Side-chain replacements in a nanobody directed at a rhodanese-like domain protein

The starting design was a nanobody (VHH) modelled against a rhodanese-like domain protein from a mine drainage metagenome, with its framework resting on a helix and its CDRs on nearby loops. All structures and binding changes described here were computed, and none was measured.

Target sequence: MTELQVPSIRAHELRNRVQRGERLALLDVRTPDEYEAIHAAGAILIPLDQFTSETVVNRLAAEGLSSTDQIYVLCHSGRRAMTACERVIHELPNVVHIQGGTLAWAQEGLPVVSGGEPNET

Starting nanobody: QVQLVESGGGLVQAGGSLRLSCAASGAEDIRLHMTWFRQAPGKEREFVAAVHDRNGSTTYLPSVKGRFTISRDNAKNTVYLQMSSLKPEDTAVYYCGGVELLGPFIFRRKRYWGQGTQVTVSS

Here is the predicted structure of the unmutated complex.
């Protein structure tokens, strides 16, 4: 039986997909305090300790997204996001780890916001 | 401009049924992804059901799956929640939420909320 490996994507490739208008489900697994200080615009907070396939599916549906969309997961620099993806990959094989996390996202010039909501400061 | 108006709540005995409606007004030129949430006293608001705006697929909170059915009438821009086999733990204020996707980028969204409709299930 072949074990599934979590794919990774570099922030610059994700930027290219965003520029082409691709629909992205974006999950942030950091703490609420980290998220409120700064997060990728549109990222939905699901802290790592609450990150399960069930919570992912329900939260995406609540935000008007589908669990069949590509699901990108980020944290600060990548480690927590890989842990989250590994937890759910067998049930959600469409998860992708964002290499370098929120830091790399911001360095590529992708938009960031502050506050407790995905899109507005 | 955009307003979501819930209706259909009320008092019902355990085992009974109710049908909730959420009508969107001022949204004729926009595509809203509409969902149902609920909030019981002393609890956080929780997701109940959604119907995906593109492919019509449905997602349910596990505790209501098989008892609740969400449906959409695109001509009326209205979403319904048919609730059957109601239990006292379904007692809550039920809210309709709408999400407007503002272009091709997921992080450009606008969220709307209705005022809520009370559902009370007595044992």
């Amino acid at each position: 039986m072949t074990e599934l490996q979590v794919p990774s994507i570099r922030a610059h490739e994700l930027r290219n997909r965003v520029q082409r208008g691709e629909r992205l489900a974006l999950l942030d697994v950091r703490t609420p305090d980290e998220y409120e200080a700064i997060h990728a615009a549109g990222a939905i907070l699901i802290p790592l300790d609450q990150f399960t396939s069930e919570t992912v599916v329900n939260r995406l549906a609540a935000e008007g997204l589908s669990s069949t969309d590509q699901i990108y997961v980020l944290c600060h620099s990548g480690r927590r996001a890989m842990t989250a993806c590994e937890r759910v990959i067998h049930e959600l094989p469409n998860v992708v780890h964002i290499q370098g996390g929120t830091l790399a996202w911001a360095q590529e010039g992708l938009p960031v916001v502050s506050g407790g909501e995905p899109n507005e400061t | 401009q955009v307003q979501l108006v819930e209706s259909g709540g009320g008092l019902v005995q355990a085992g009974g049924s109710l049908r909730l409606s959420c009508a969107a007004s001022g949204a004729e030129d926009i595509r809203l992804h509409m969902t149902w949430f609920r909030q019981a006293p002393g609890k956080e608001r929780e997701f109940v059901a959604a119907v995906h705006d593109r492919n019509g697929s449905t997602t349910y909170l596990p505790s209501v799956k098989g008892r609740f059915t969400i449906s959409r009438d695109n001509a009326k821009n209205t979403v319904y929640l048919q609730m059957s086999s109601l239990k006292p733990e379904d007692t809550a204020v039920y809210y309709c939420g709408g999400v407007e996707l503002l272009g091709p980028f997921i992080f450009r969204r606008k969220r709307y909320w209705g005022q809520g409709t009370q559902v009370t299930v007595s044992s």

Residues were numbered sequentially along each chain, without an antibody scheme. Nanobody F37, F47, A50, T59 and P62 covered the target helix bearing E54, N58, A61 and A62, while H33 and H52 met the following loop, G64 to S66. In CDR3, I106 and F107 lay on a nonpolar patch that included target V18, L24 and A41, and R109 and R111 formed salt bridges with target E63. Each step was compared with the parent, the best design up to that point.

1. T35D, P104L and R109Y together ranked worse than the starting design. Nanobody R109 had paired with target E63 and hydrogen-bonded to the G42 backbone, whereas T35 and P104 had only grazed the target. The variant could not be placed reliably, and no single replacement could be blamed.

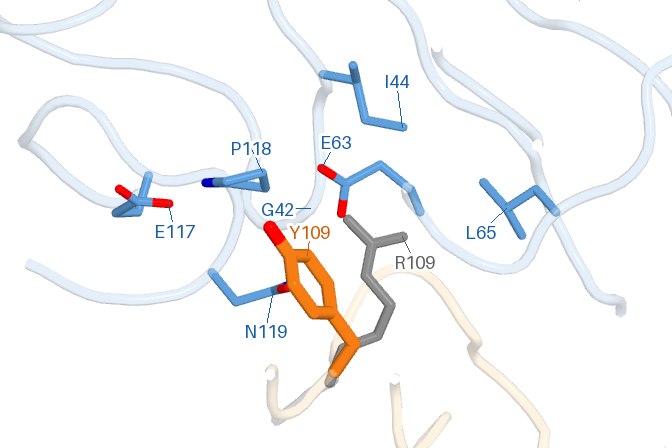
R109Y overlaid on the parent's pose near target G42 and E63, with the old side chain gray, the new one orange and target residues blue. In every panel, a dashed line is a polar contact in that particular model; the description keeps to bonds found in a majority of the models.

2. H33N was predicted to boost binding and was carried forward. This CDR1 position still lay against target G64 and now also hydrogen-bonded to its backbone, while nanobody H52 gained contact with target L65. Glycine leaves its backbone accessible, which probably suited a small polar partner.

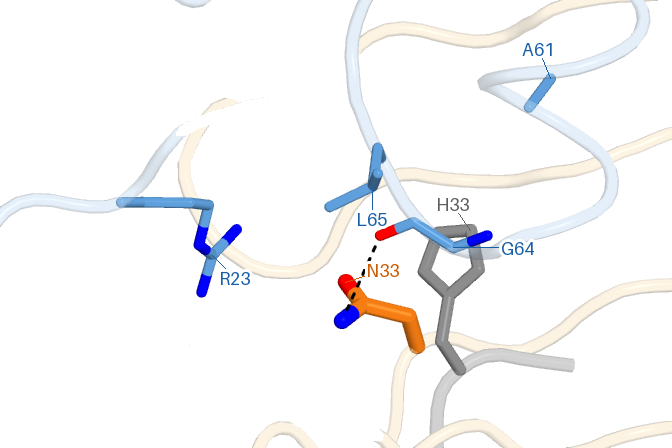
H33N beside target G64 and L65.

3. N33S scored level with the parent, so N33 stayed. Serine kept both the packing and the hydrogen bond at target G64, suggesting that either small polar residue could serve. Elsewhere, nanobody H52 reached target A61, and R54 lost a salt bridge to target D69.

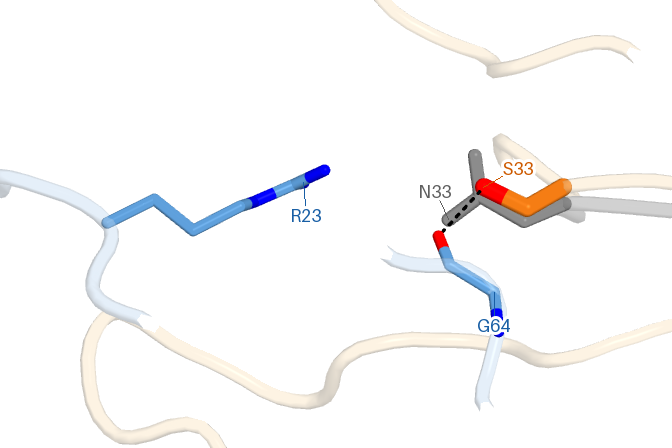
N33S with target R23 and G64.

4. The combination of N33F, F107Y and R111F scored far below the parent. Phenylalanine could not supply the hydrogen bonds from N33 and R111 to the target backbone at G64 and A62, or the salt bridge to E63. These were plausible causes, but the replacements were not separated and the pose was uncertain.

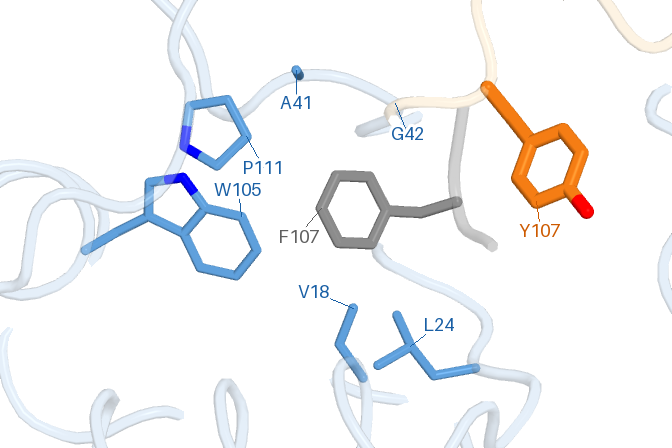
F107Y overlaid on the parent's pose among target V18, L24, A41 and W105.

5. V99Q was predicted to diminish binding sharply. The CDR3 valine had rested against target E63 and G64, and no dependable pose emerged with glutamine. A longer, polar side chain may have been hard to accommodate against this loop.

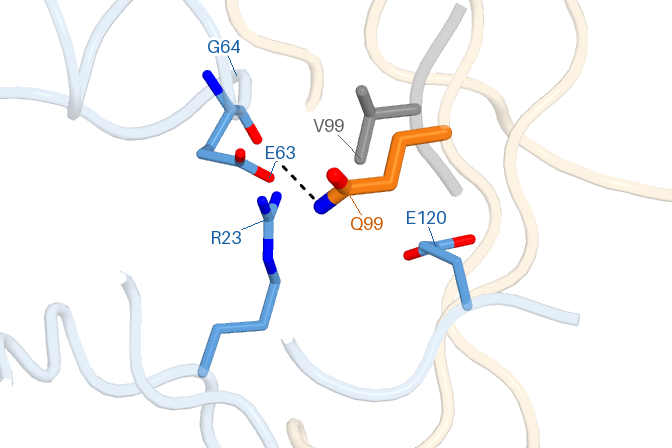
V99Q near target E63 and G64.

6. N55T ranked better and gave the new parent. This CDR2 residue stayed peripheral, brushing target S66 as well as T68. Nanobody T59 and I106 gained contacts with target N58 and V18, while F105 left V18 and R109 lost its bond to G42. These mixed changes did not clearly explain the gain.

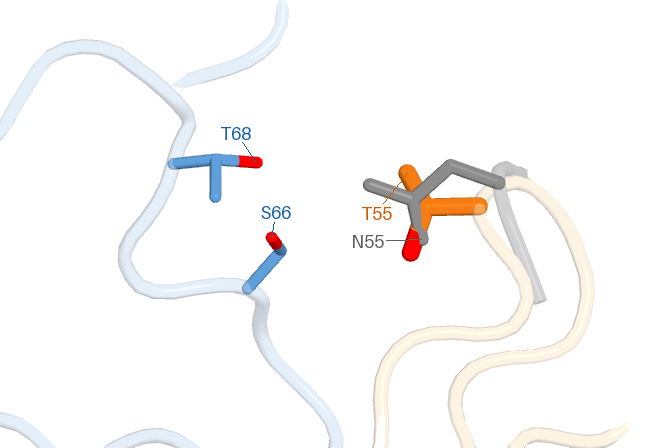
N55T beside target S66 and T68.

7. With R111K, the design ranked far worse. The CDR3 arginine had hydrogen-bonded to the backbone of target A62, and the lysine variant had no reliable placement. Because the positive charge was preserved, the reach and hydrogen-bonding geometry of arginine probably mattered.

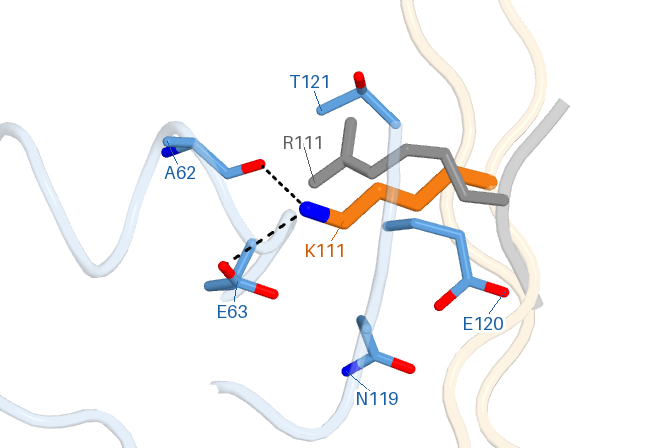
R111K near target A62 and E63.

8. H52N, T55N and R109L jointly scored far below the parent. Nanobody H52 had lain against target L65 and S66, R109 had engaged target E63 and L65, and T55N reversed step 6. With the new pose unresolved, the loss could not be apportioned.

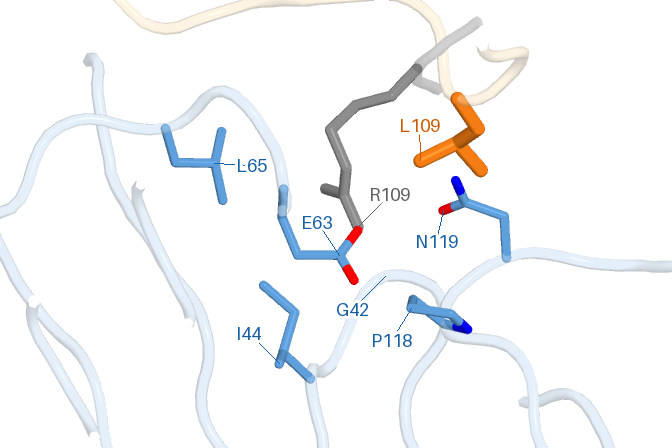
R109L overlaid on the parent's pose near target E63 and L65.

9. F105L left predicted binding about the same and was not kept. The CDR3 ring had touched target E22, R23 and L24, whereas leucine touched V18, a contact that nanobody I106 gave up. The position appeared to tolerate either hydrophobic side chain.

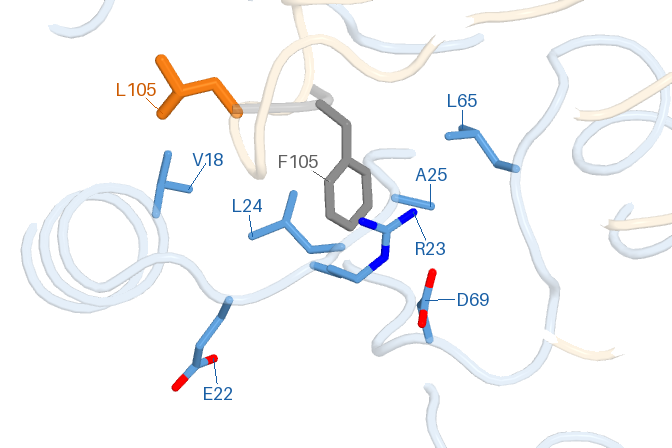
F105L among target V18, E22, R23 and L24.

10. Pairing R54Y with T59S was predicted to diminish binding greatly. In CDR2, R54 had formed a salt bridge with target D69 despite lying near the like-charged R23, and T59 had covered target V57, N58 and A61. Losing the charge, the methyl group or both may have been responsible, although no trustworthy pose was obtained.

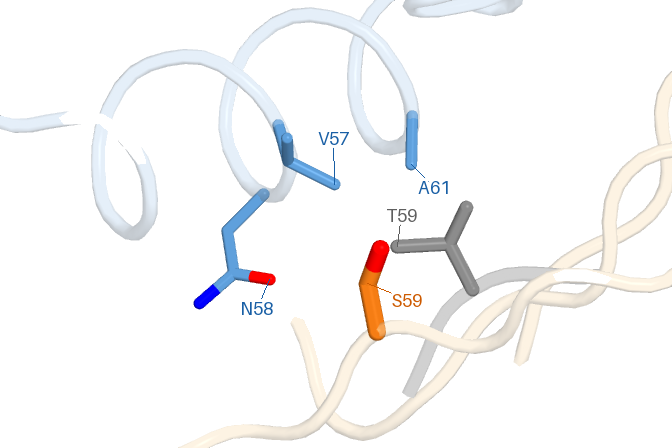
T59S near target V57, N58 and A61.

11. S57T, I106P and F107Y scored above the parent, and all were retained. In CDR3, position 106 traded target V18, L24 and L26 for A41, position 107 moved from V18, A41 and P111 to L65, and F105 picked up V18. Position 57 remained marginal. Proline may have steadied the rearranged loop, but its contribution was not isolated.

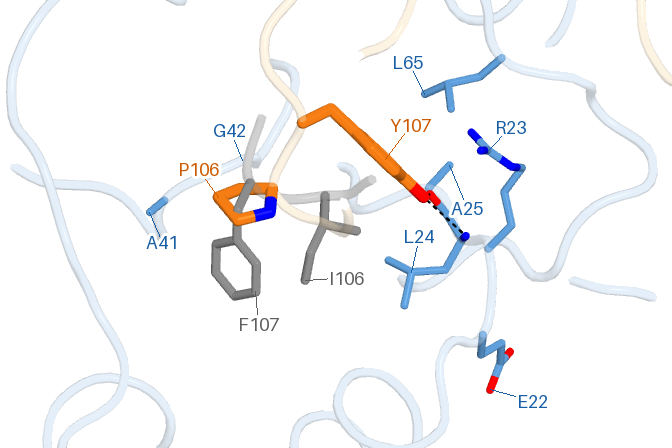
F107Y and I106P with target L24, A41 and L65.

12. T55I ranked worse, leaving T55 in place. Threonine had skimmed target S66 and T68, and isoleucine skimmed only T68. A small polar group may have suited this edge, but such faint contacts explained little.

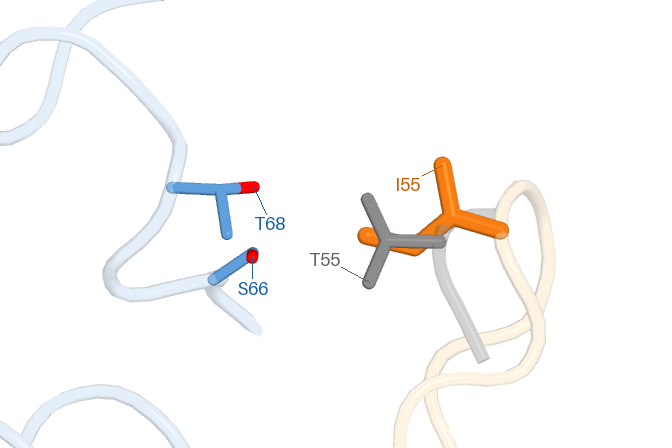
T55I beside target S66 and T68.

13. L101I was predicted to boost binding and entered the parent. Leucine at this CDR3 position had touched target L65, and isoleucine reached G64 as well. Branching nearer the backbone probably gave a closer fit to the loop.

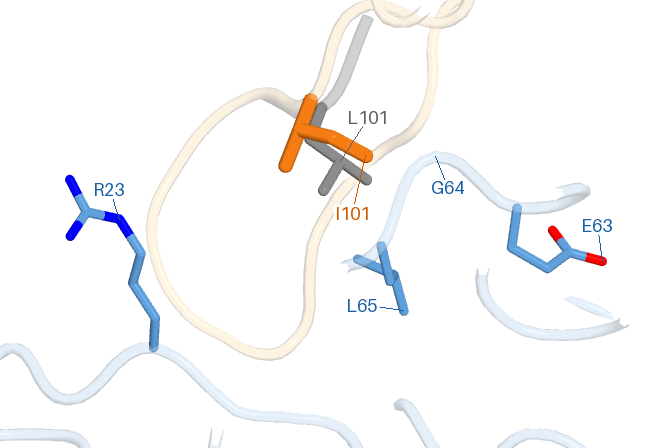
L101I beside target G64 and L65.

14. A50Q scored below the parent. The CDR2 glutamine kept contact with target A61 and added a hydrogen bond to the L65 backbone. However, nanobody F47 lost target A62, and R54 lost both R23 and D69, suggesting that the extra bulk cost more than the bond returned.

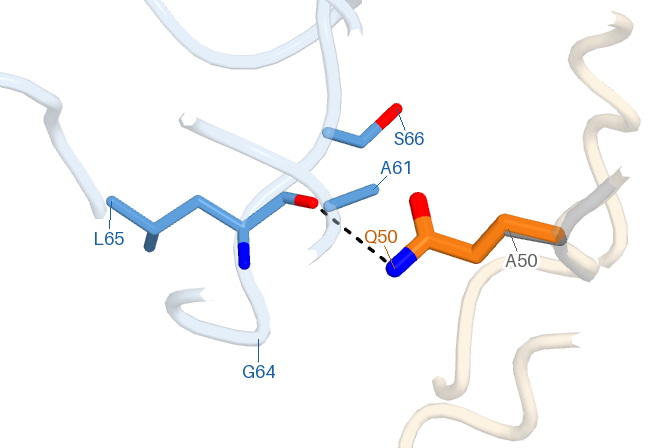
A50Q near target A61 and L65, with the parent overlaid on the new pose.

15. H52M with R109L ranked better, and both were adopted. Methionine gave up a hydrogen bond to target G64 but lay along G64, L65 and S66, while leucine exchanged the E63 salt bridge for packing against L65. Nanobody Y107 and R111 gained hydrogen bonds to target N119 and E63, although F47, I101 and Y107 lost some packing. Nonpolar cover around L65 may have helped, but neither replacement was tested alone.

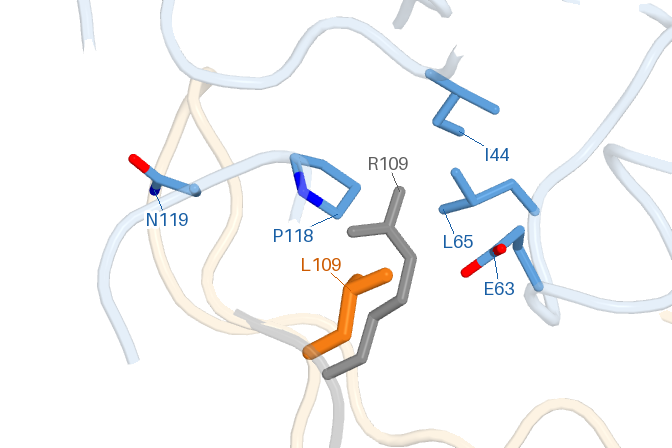
R109L near target I44, E63 and L65.

16. V99S and L109F together ranked far worse. Valine had contacted target G64 and leucine target L65, and the variant could not be positioned with confidence. Serine may have offered too little nonpolar surface, or phenylalanine too much bulk.

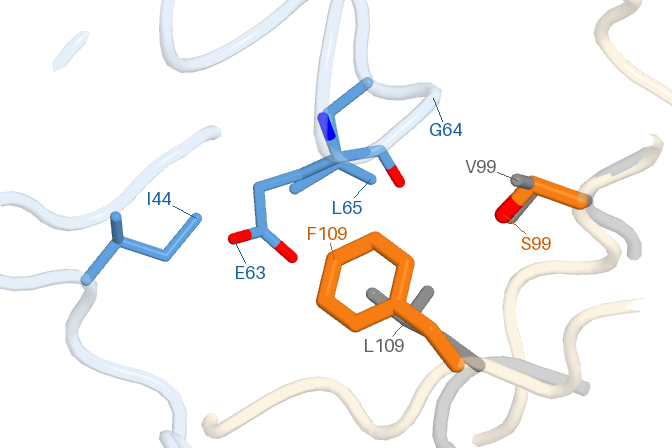
L109F and V99S overlaid on the parent's pose near target G64 and L65.

17. Y107G was predicted to diminish binding markedly. The backbone hydrogen bond to target N119 survived, but the tyrosine's bond to the L24 backbone disappeared, and nanobody R54, I101 and P106 lost packing. Removing the ring and adding flexibility probably loosened CDR3.

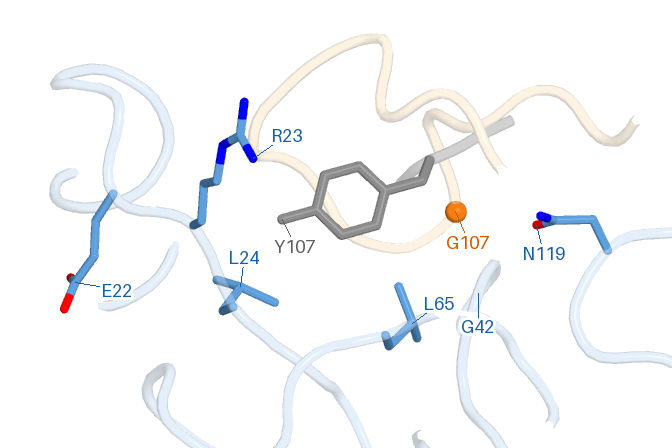
Y107G with target L24, L65 and N119.

18. M52N combined with I101R scored far below the parent. Asparagine only grazed the target loop that methionine had covered. Arginine kept contact with target L65 and bonded to the E63 backbone, but the pose shifted, and nanobody T59, V99 and L109 lost contacts. The new polar bond apparently did not offset the lost packing.

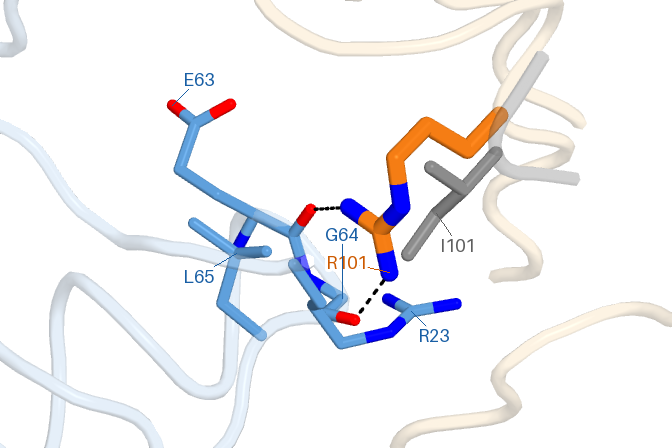
I101R near target E63, G64 and L65.

The best design was that of step 15, which ranked far better than the start and had a confidently predicted interface. It carried H33N, H52M, N55T, S57T, L101I, I106P, F107Y and R109L.

Final nanobody: QVQLVESGGGLVQAGGSLRLSCAASGAEDIRLNMTWFRQAPGKEREFVAAVMDRTGTTTYLPSVKGRFTISRDNAKNTVYLQMSSLKPEDTAVYYCGGVEILGPFPYRLKRYWGQGTQVTVSS

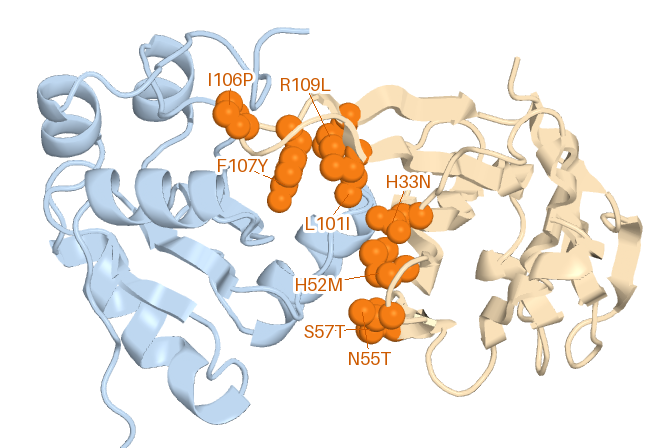
The final complex, with the target pale blue, the nanobody pale orange and side chains differing from the start as orange spheres.

Overall, the predictions favored a binder that enclosed target E63 to S66 with nonpolar side chains and a few well-placed polar groups. Nanobody M52, V99, I101 and L109 provided the cover, asparagine or serine at 33 bonded to the target G64 backbone, and arginine at 111 engaged target E63. Nanobody F37, F47, T59 and a small residue at 50 fitted the target helix. Across target V18, L24 and A41, the favored CDR3 had phenylalanine or leucine at 105 and, introduced together, proline at 106 and a hydrogen-bonding tyrosine at 107. At the rim, threonine was preferred at 55. The predictions argued against lysine at 111, glycine at 107, polar residues at 99 and glutamine at 50, and more generally against gaining a hydrogen bond at the expense of neighboring packing.